Nanobody mutations against NsrR

Target, the HTH-type transcriptional repressor NsrR from Planctomycetota: MLSKTTEYALRAVTCLASQAACGNTPSSADEVAGITQIPRRYLHRVMQSLAHADLVESRCGSHGGYSLARPASAISILDVVESVEPLGRIFSCPLNLETHTSLCPLHAELDRAYAATQQAFGKVSIADLLNSTSPIVPLCDSL

Starting nanobody (both chains are numbered sequentially): QVQLVESGGGLVQPGRSLRLSCAASGYDFIYYSKAWYRQAPGKQRELVASITYDGVAYYADSVKGRFTISRDNGKNTVYLQMNSLKPEDTAVYYCNVGGRGYWGQGTQVTVSS

The two are predicted to dock like this:
Amino acid sequence: MLSKTTEYALRAVTCLASQAACGNTPSSADEVAGITQIPRRYLHRVMQSLAHADLVESRCGSHGGYSLARPASAISILDVVESVEPLGRIFSCPLNLETHTSLCPLHAELDRAYAATQQAFGKVSIADLLNSTSPIVPLCDSL
Amino acid sequence: QVQLVESGGGLVQPGRSLRLSCAASGYDFIYYSKAWYRQAPGKQRELVASITYDGVAYYADSVKGRFTISRDNGKNTVYLQMNSLKPEDTAVYYCNVGGRGYWGQGTQVTVSS
Repeated sequence: MLSKTTEYALRAVTCLASQAACGNTPSSADEVAGITQIPRRYLHRVMQSLAHADLVESRCGSHGGYSLARPASAISILDVVESVEPLGRIFSCPLNLETHTSLCPLHAELDRAYAATQQAFGKVSIADLLNSTSPIVPLCDSL
Repeated sequence: QVQLVESGGGLVQPGRSLRLSCAASGYDFIYYSKAWYRQAPGKQRELVASITYDGVAYYADSVKGRFTISRDNGKNTVYLQMNSLKPEDTAVYYCNVGGRGYWGQGTQVTVSS
């Protein structure tokens, strides 16, 4: 399953996208932490990983904070996942067995699941999450 | 082994065009976003353009309207069409996949009269 760090990154990016839609950008660290419930010790690290991948920008100073570096429509879930903890694929036998010139059924099925996950995440943008027909808004208690 | 190989760079006069290509091998990147970055001497690497699997493109303001990113998912390849080139576009151009450690070696683009 996805790590806590990966989930935090997805919460953070979704939060910034939602805040930008409401005209609240840049968003302060306090605002993001409050909305996402990311522990403060992790928020800075998560934002650094996202900034390194050019998904988030940070601004220093008293009016500083975080904002998206690209529109939410140009950021996929896979972009966010890969910025923090890349999904692996299996290309050859992990045990290096000499007779395994291709993946055995065990590793072939594991790799198929990984590929399916990459496809699912690559097809969904952060904007898609905000434009869903669901009455439930991501990370938002309507008030 | 994962390899990203850029090509298509060169020396051109201002106002001319170049088309960069990046071929990926050793891994299937079809569902990943792809990007072009550039780095001029003495400057930090900057994002030039990106494209999602679904074809949604983003461009830096400095290139918007002049550059077009595209990809061929069947060939695991990403392109950058660079029109109306300016001396300010002079840089090494890098292909990137996934925003992580998958980078090409770069191709030099030089725009001078």

All structures and binding outcomes here are computed, not measured.

1. Q: What do the nanobody mutations p.Ser33Thr in CDR1 and p.Arg100Gly in CDR3 do? A: Predicted affinity is about the same, so the starting design remains the current lead. Threonine keeps serine's hydrogen bond to target Asp79. Glycine gives up arginine's packing on target Glu82, Ser83 and Pro86, while binder Tyr31 gains contact with target Lys123.

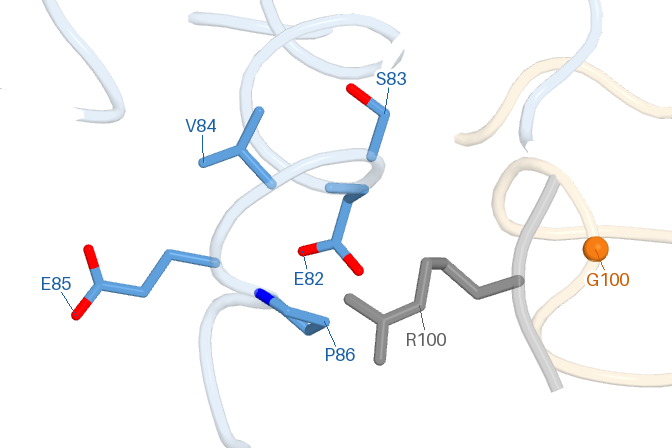
p.Arg100Gly near target Glu82, Ser83 and Pro86, with the old side chain gray, the new orange and target residues blue. Dashes in these pictures mark polar contacts in a single prediction; the description keeps to bonds found in a majority of the models.

2. Q: How does p.Tyr31Ser in CDR1 fare with p.Tyr53Trp in CDR2? A: Predicted affinity is far lower. In the current lead, Tyr31 lies against target Gln118 and Gln119, hydrogen bonding to the latter, and Tyr53 rests on target Lys123. The variant cannot be placed reliably, so either the lost ring or the enlarged one could be responsible.

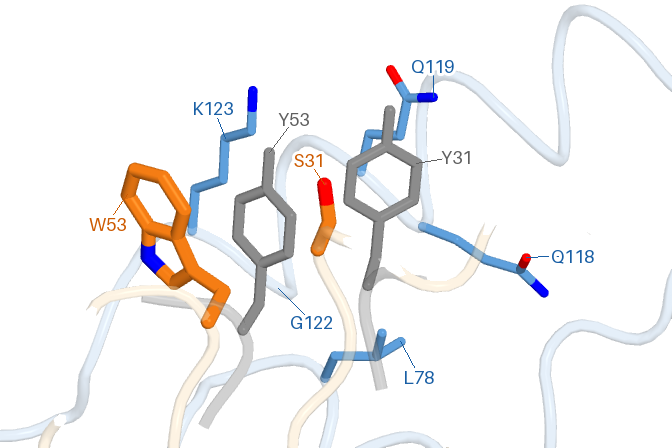
p.Tyr31Ser and p.Tyr53Trp with target Gln118, Gln119 and Lys123.

3. Q: What follows from p.Val56Ile in CDR2 and p.Gly99Arg in CDR3? A: This is expected to be a weaker binder. Isoleucine covers target Ser73 and Ala74 as valine did. Where glycine only grazed target Ala53, arginine forms a salt bridge with target Asp79 but also approaches target Arg70. That repulsion may outweigh the new bridge.

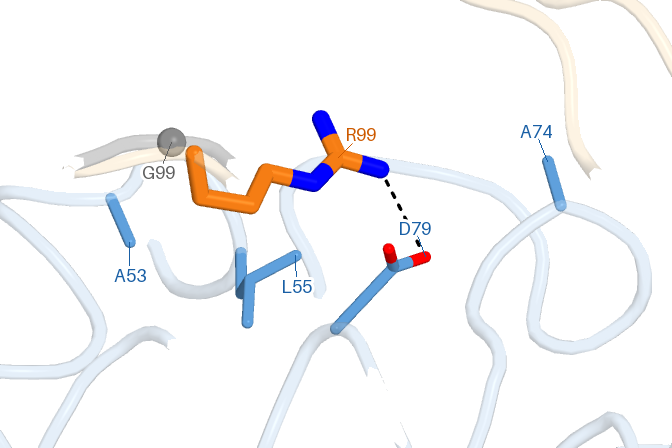
p.Gly99Arg with target Ala53, Ala74 and Asp79.

4. Q: What about p.Tyr27Val in CDR1 with p.Gly98Ala in CDR3? A: Predicted affinity is lower. Tyr27 packs on target Arg89 and Phe91 and hydrogen bonds to target Gln118; the shorter valine reaches only Phe91. Binder Tyr31 also loses its bond to target Gln119. Ala98 now touches target Asp79 and new hydrogen bonds form elsewhere, apparently without compensating.

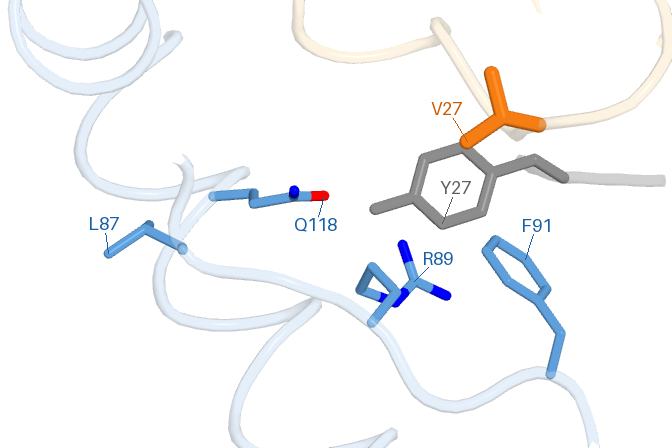
p.Tyr27Val with target Arg89, Phe91 and Gln118.

5. Q: How do p.Tyr31Ala in CDR1 and p.Tyr58Asn in CDR2 compare with the current lead? A: A much weaker binder is expected. The pair removes the ring lying on target Gln118 and Gln119 and the ring lying on target Arg70 and Pro71. No dependable binding mode emerges, plausibly because two separate patches lose their cover.

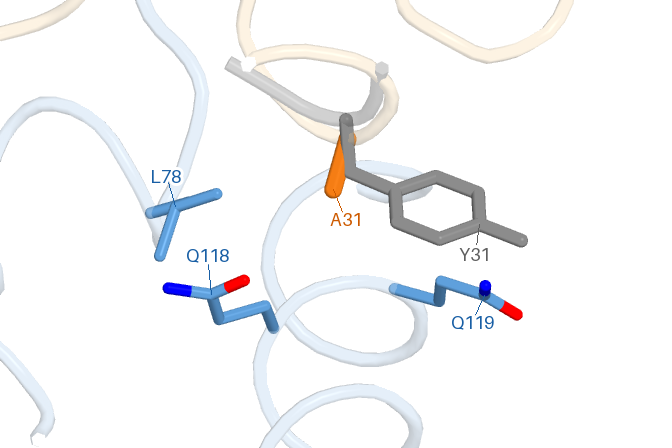
p.Tyr31Ala with target Leu78, Gln118 and Gln119.

6. Q: What happens with p.Tyr32Ala in CDR1 and p.Val56Leu in CDR2? A: Predicted affinity is lower. Tyr32 packs among target Leu78, Glu82 and Gln118, hydrogen bonding to the last two, whereas alanine hardly reaches the surface. Leucine loses valine's close fit on target Ser73 and Ala74. The nanobody shifts, and its framework Tyr37 lets go of target Asp54.

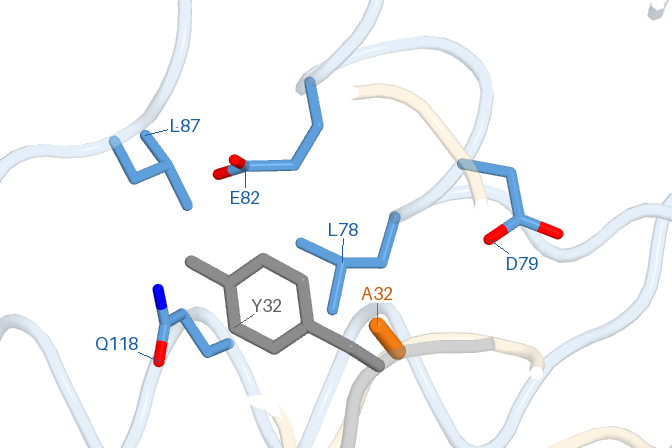
p.Tyr32Ala with target Leu78, Glu82 and Gln118.

7. Q: What do the CDR1 neighbours p.Tyr32Phe and p.Ser33Gln do together? A: The variant is expected to be a weaker binder. Phenylalanine keeps tyrosine's packing without its hydrogen bonds. Glutamine bonds to target Arg70 as well as Asp79, but binder Tyr31 moves off target Gln118. The contacts alone do not single out a cause.

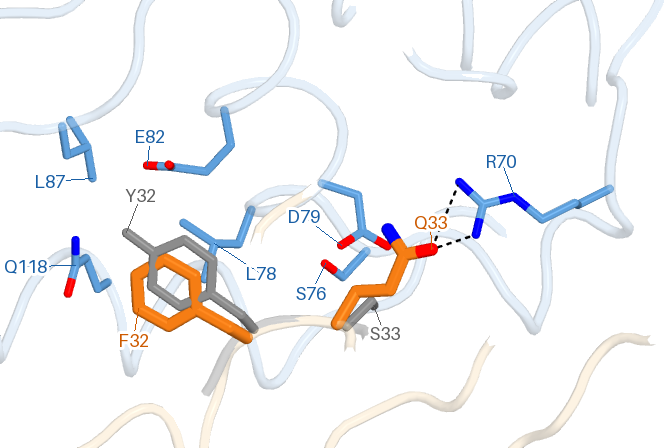
p.Tyr32Phe and p.Ser33Gln with target Arg70, Asp79, Glu82 and Gln118.

8. Q: And if p.Tyr32Phe is paired with p.Arg100Gly? A: Predicted affinity is essentially unchanged. The ring still sits on target Leu78, Glu82 and Gln118, while Gly100 makes no lasting contact. Since trial 1 also tolerates Gly100, the Tyr32 hydroxyl looks dispensable, which points to Gln33 as the likelier problem in trial 7.

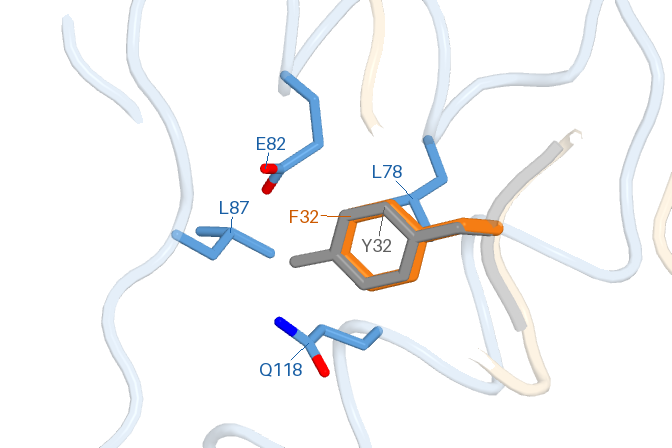
p.Tyr32Phe with target Leu78, Glu82 and Gln118.

9. Q: What comes of p.Ser33Thr with p.Gly101Arg in CDR3? A: Predicted affinity is higher, and this becomes the current lead. Thr33 keeps the bond to target Asp79. Arg101, replacing a glycine with no stable contact, forms a salt bridge with target Glu82 and lies against target Pro86. Binder Arg100 gains a bond to the backbone of target His52. The new charge pair is a plausible contributor, though it is not tested alone.

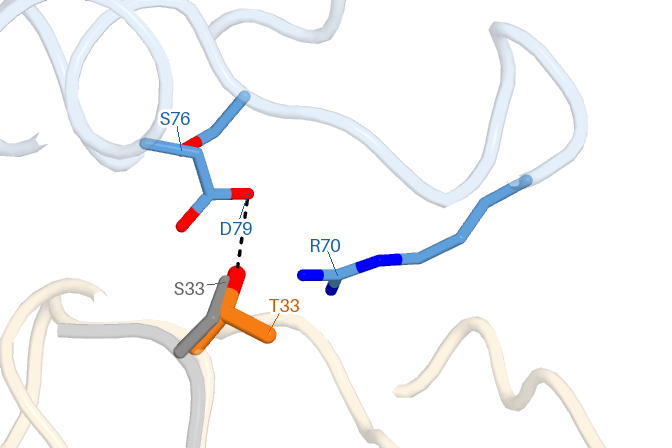
p.Ser33Thr with target Arg70, Ser76 and Asp79.

10. Q: How do p.Tyr27Ile and p.Tyr58Leu fare? A: Predicted affinity is much lower, and the modelled placement is uncertain. Both new side chains are hydrophobic, but neither offers tyrosine's flat face. That shape may be what suits target Arg89 and Phe91 beside binder position 27, and target Arg70 and Pro71 beside position 58.

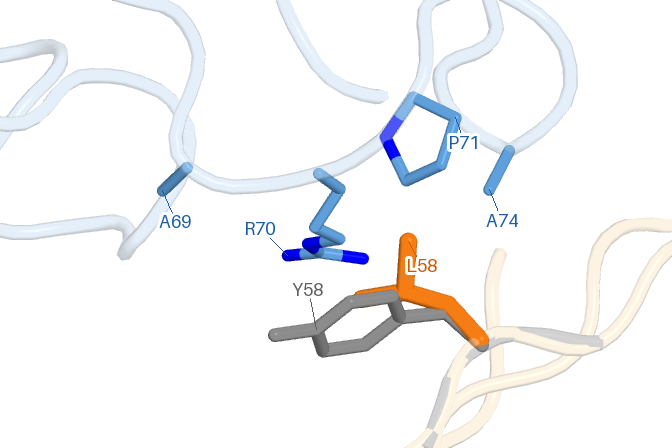
p.Tyr58Leu laid onto the earlier design's pose, with target Arg70 and Pro71.

11. Q: What is the effect of p.Gly26Ala and p.Tyr31Asp, both in CDR1? A: A far weaker binder is expected. In the current lead, Gly26 merely brushes target Phe91, while Tyr31 packs on target Gln119 and Lys123. The variant has no trustworthy pose. As in trials 2 and 5, losing this ring is a likely factor.

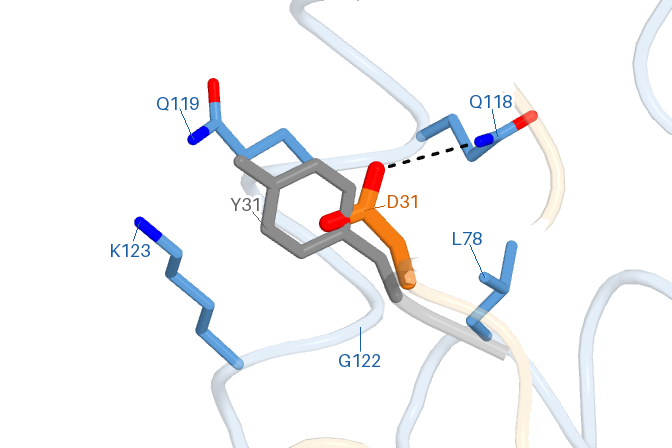
p.Tyr31Asp with target Gln118, Gln119 and Lys123.

12. Q: What does p.Tyr32Phe do alongside p.Asp54Asn in CDR2? A: This is expected to be a stronger binder, and it becomes the current lead. Phe32 preserves the ring's packing. Binder Asp54 sat near the like-charged target Asp128; neutral asparagine removes that repulsion and bonds to the backbone of target Lys123. Given trial 8, Asn54 is the likelier source of the gain.

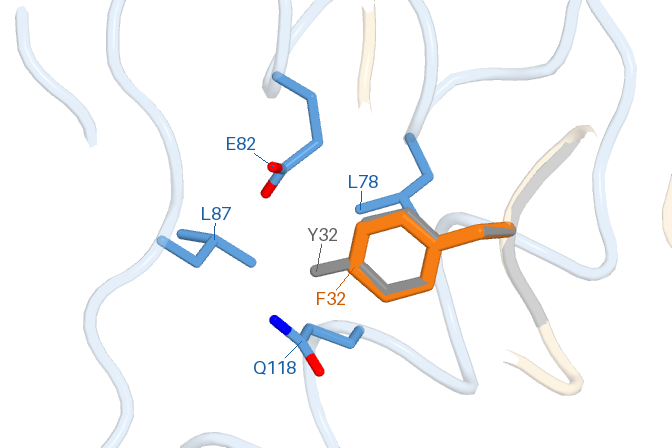
p.Tyr32Phe with target Leu78, Glu82, Leu87 and Gln118.

13. Q: What about p.Thr52Leu in CDR2 with p.Gly99Ala? A: Predicted affinity stays about level, and the current lead stands. Leucine extends threonine's contact with target Ala74 to Ser76, and Ala99 newly touches target Glu82 and Ser83. Meanwhile binder Asn54 loses its backbone bond and Val56 leaves target Ala74, so gains and losses may cancel.

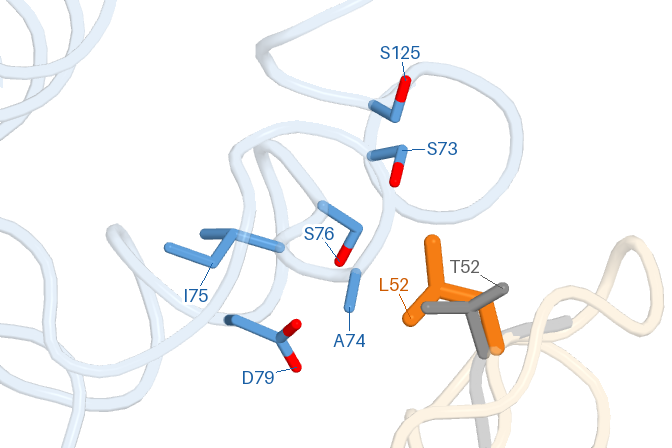
p.Thr52Leu with target Ser73, Ala74 and Ser76.

14. Q: What results from p.Asn54Arg with the reversion p.Arg101Gly? A: Predicted affinity is similar, so neither is kept. Arg54 retains the bond to the backbone of target Lys123 and adds packing there. Gly101 forfeits the salt bridge to target Glu82, and binder Arg100 loses its bonds to target His52 and Asp54. Either the effects offset each other or Arg101 matters less than trial 9 suggests.

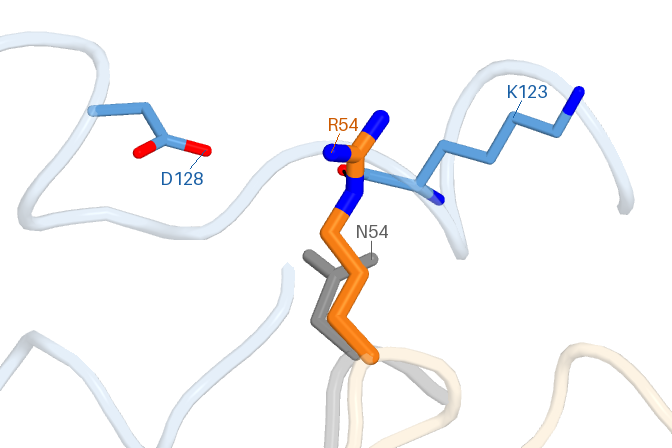
p.Asn54Arg with target Lys123 and Asp128.

15. Q: How do p.Ser50Ala and p.Tyr58Lys in CDR2 perform? A: Predicted affinity is far lower. Alanine cannot make serine's hydrogen bond to target Arg70, and lysine keeps only the Pro71 part of tyrosine's target contact. Both thus give up their hold on Arg70, and lysine's positive charge probably suits that neighbour poorly.

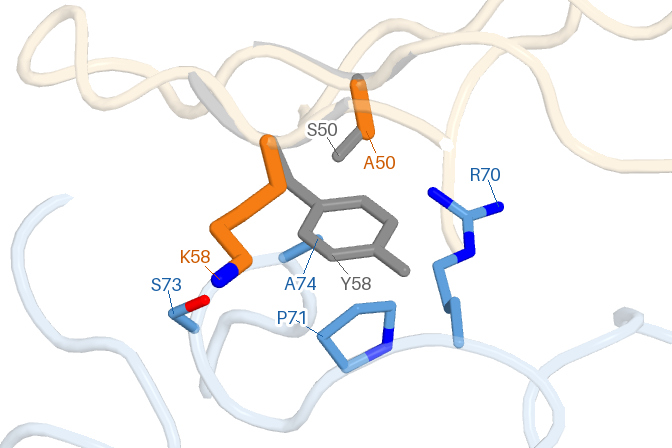
p.Tyr58Lys and p.Ser50Ala with target Arg70 and Pro71, the old binder laid onto the new pose.

16. Q: What happens when p.Tyr27Val joins p.Tyr31Glu? A: The result is expected to be a much weaker binder. Valine again touches only target Phe91. Glutamate packs on target Leu78, Gln118 and Gln119, but lacks tyrosine's hydrogen bond to Gln119 and its contact with target Lys123. Touching this helix is apparently no substitute for covering it with a ring.

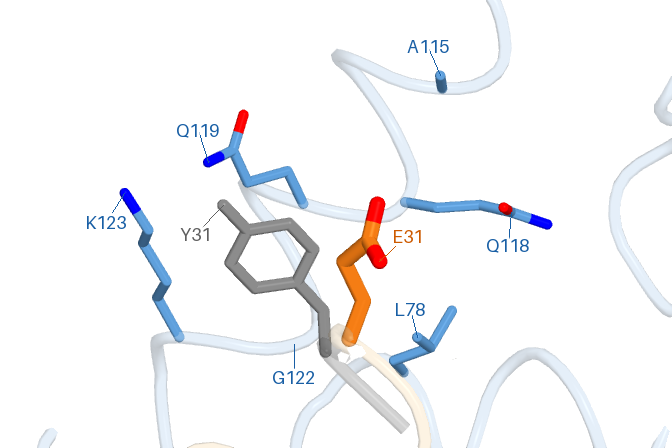
p.Tyr31Glu with target Leu78, Gln118, Gln119 and Lys123.

17. Q: What do the reversion p.Phe32Tyr and p.Thr52Ile do? A: Predicted affinity is about the same, and neither is adopted. The restored hydroxyl bonds to target Gln118, and isoleucine rests on target Ala74 as threonine did. Binder Asn54 loses its backbone bond and Arg100 its salt bridge, hinting that neither interaction is essential.

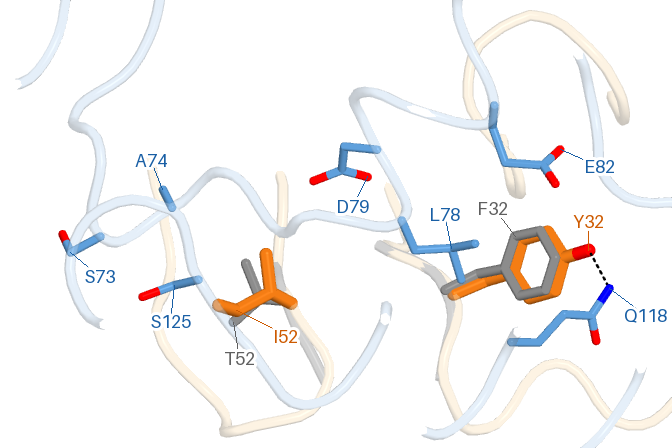
p.Phe32Tyr and p.Thr52Ile with target Ala74, Glu82 and Gln118.

The best design is that of trial 12, carrying p.Tyr32Phe, p.Ser33Thr, p.Asp54Asn and p.Gly101Arg. Its interface is modelled with confidence, and its predicted affinity is far higher than at the start.

Final sequence: QVQLVESGGGLVQPGRSLRLSCAASGYDFIYFTKAWYRQAPGKQRELVASITYNGVAYYADSVKGRFTISRDNGKNTVYLQMNSLKPEDTAVYYCNVGGRRYWGQGTQVTVSS

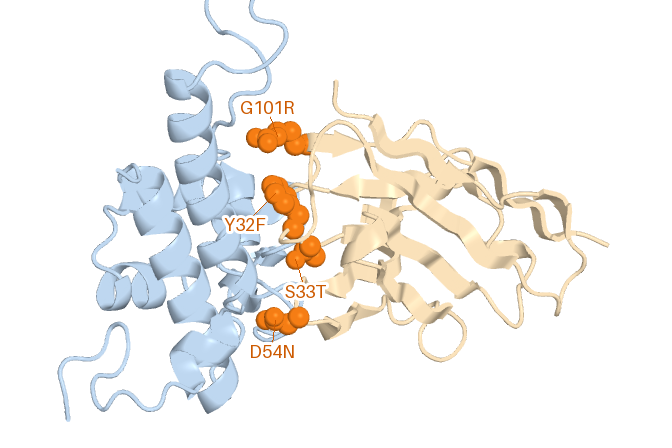
The final complex, with the target pale blue, the binder pale orange and side chains that differ from the start as orange spheres.

What does NsrR want from a binder? With the caution that mutations always come in pairs, the predictions favor aromatic rings at four binder positions: Tyr27 on target Arg89 and Phe91, Tyr31 on target Gln119 and Lys123, Tyr58 on target Arg70 and Pro71, and Phe or Tyr at 32 among target Leu78, Glu82 and Gln118. Every variant lacking one of these rings has lower predicted affinity.

Around the rings, they favor small hydroxyl side chains at binder positions 33 and 50, facing target Asp79 and Arg70, no negative charge at 54 near target Asp128, and probably arginine at 101 beside target Glu82. Binder position 52 accepts larger aliphatic side chains, and the starting design tolerates losing Arg100. The predictions argue against a long side chain at 33 and against positive charge near target Arg70, even when it brings a new salt bridge.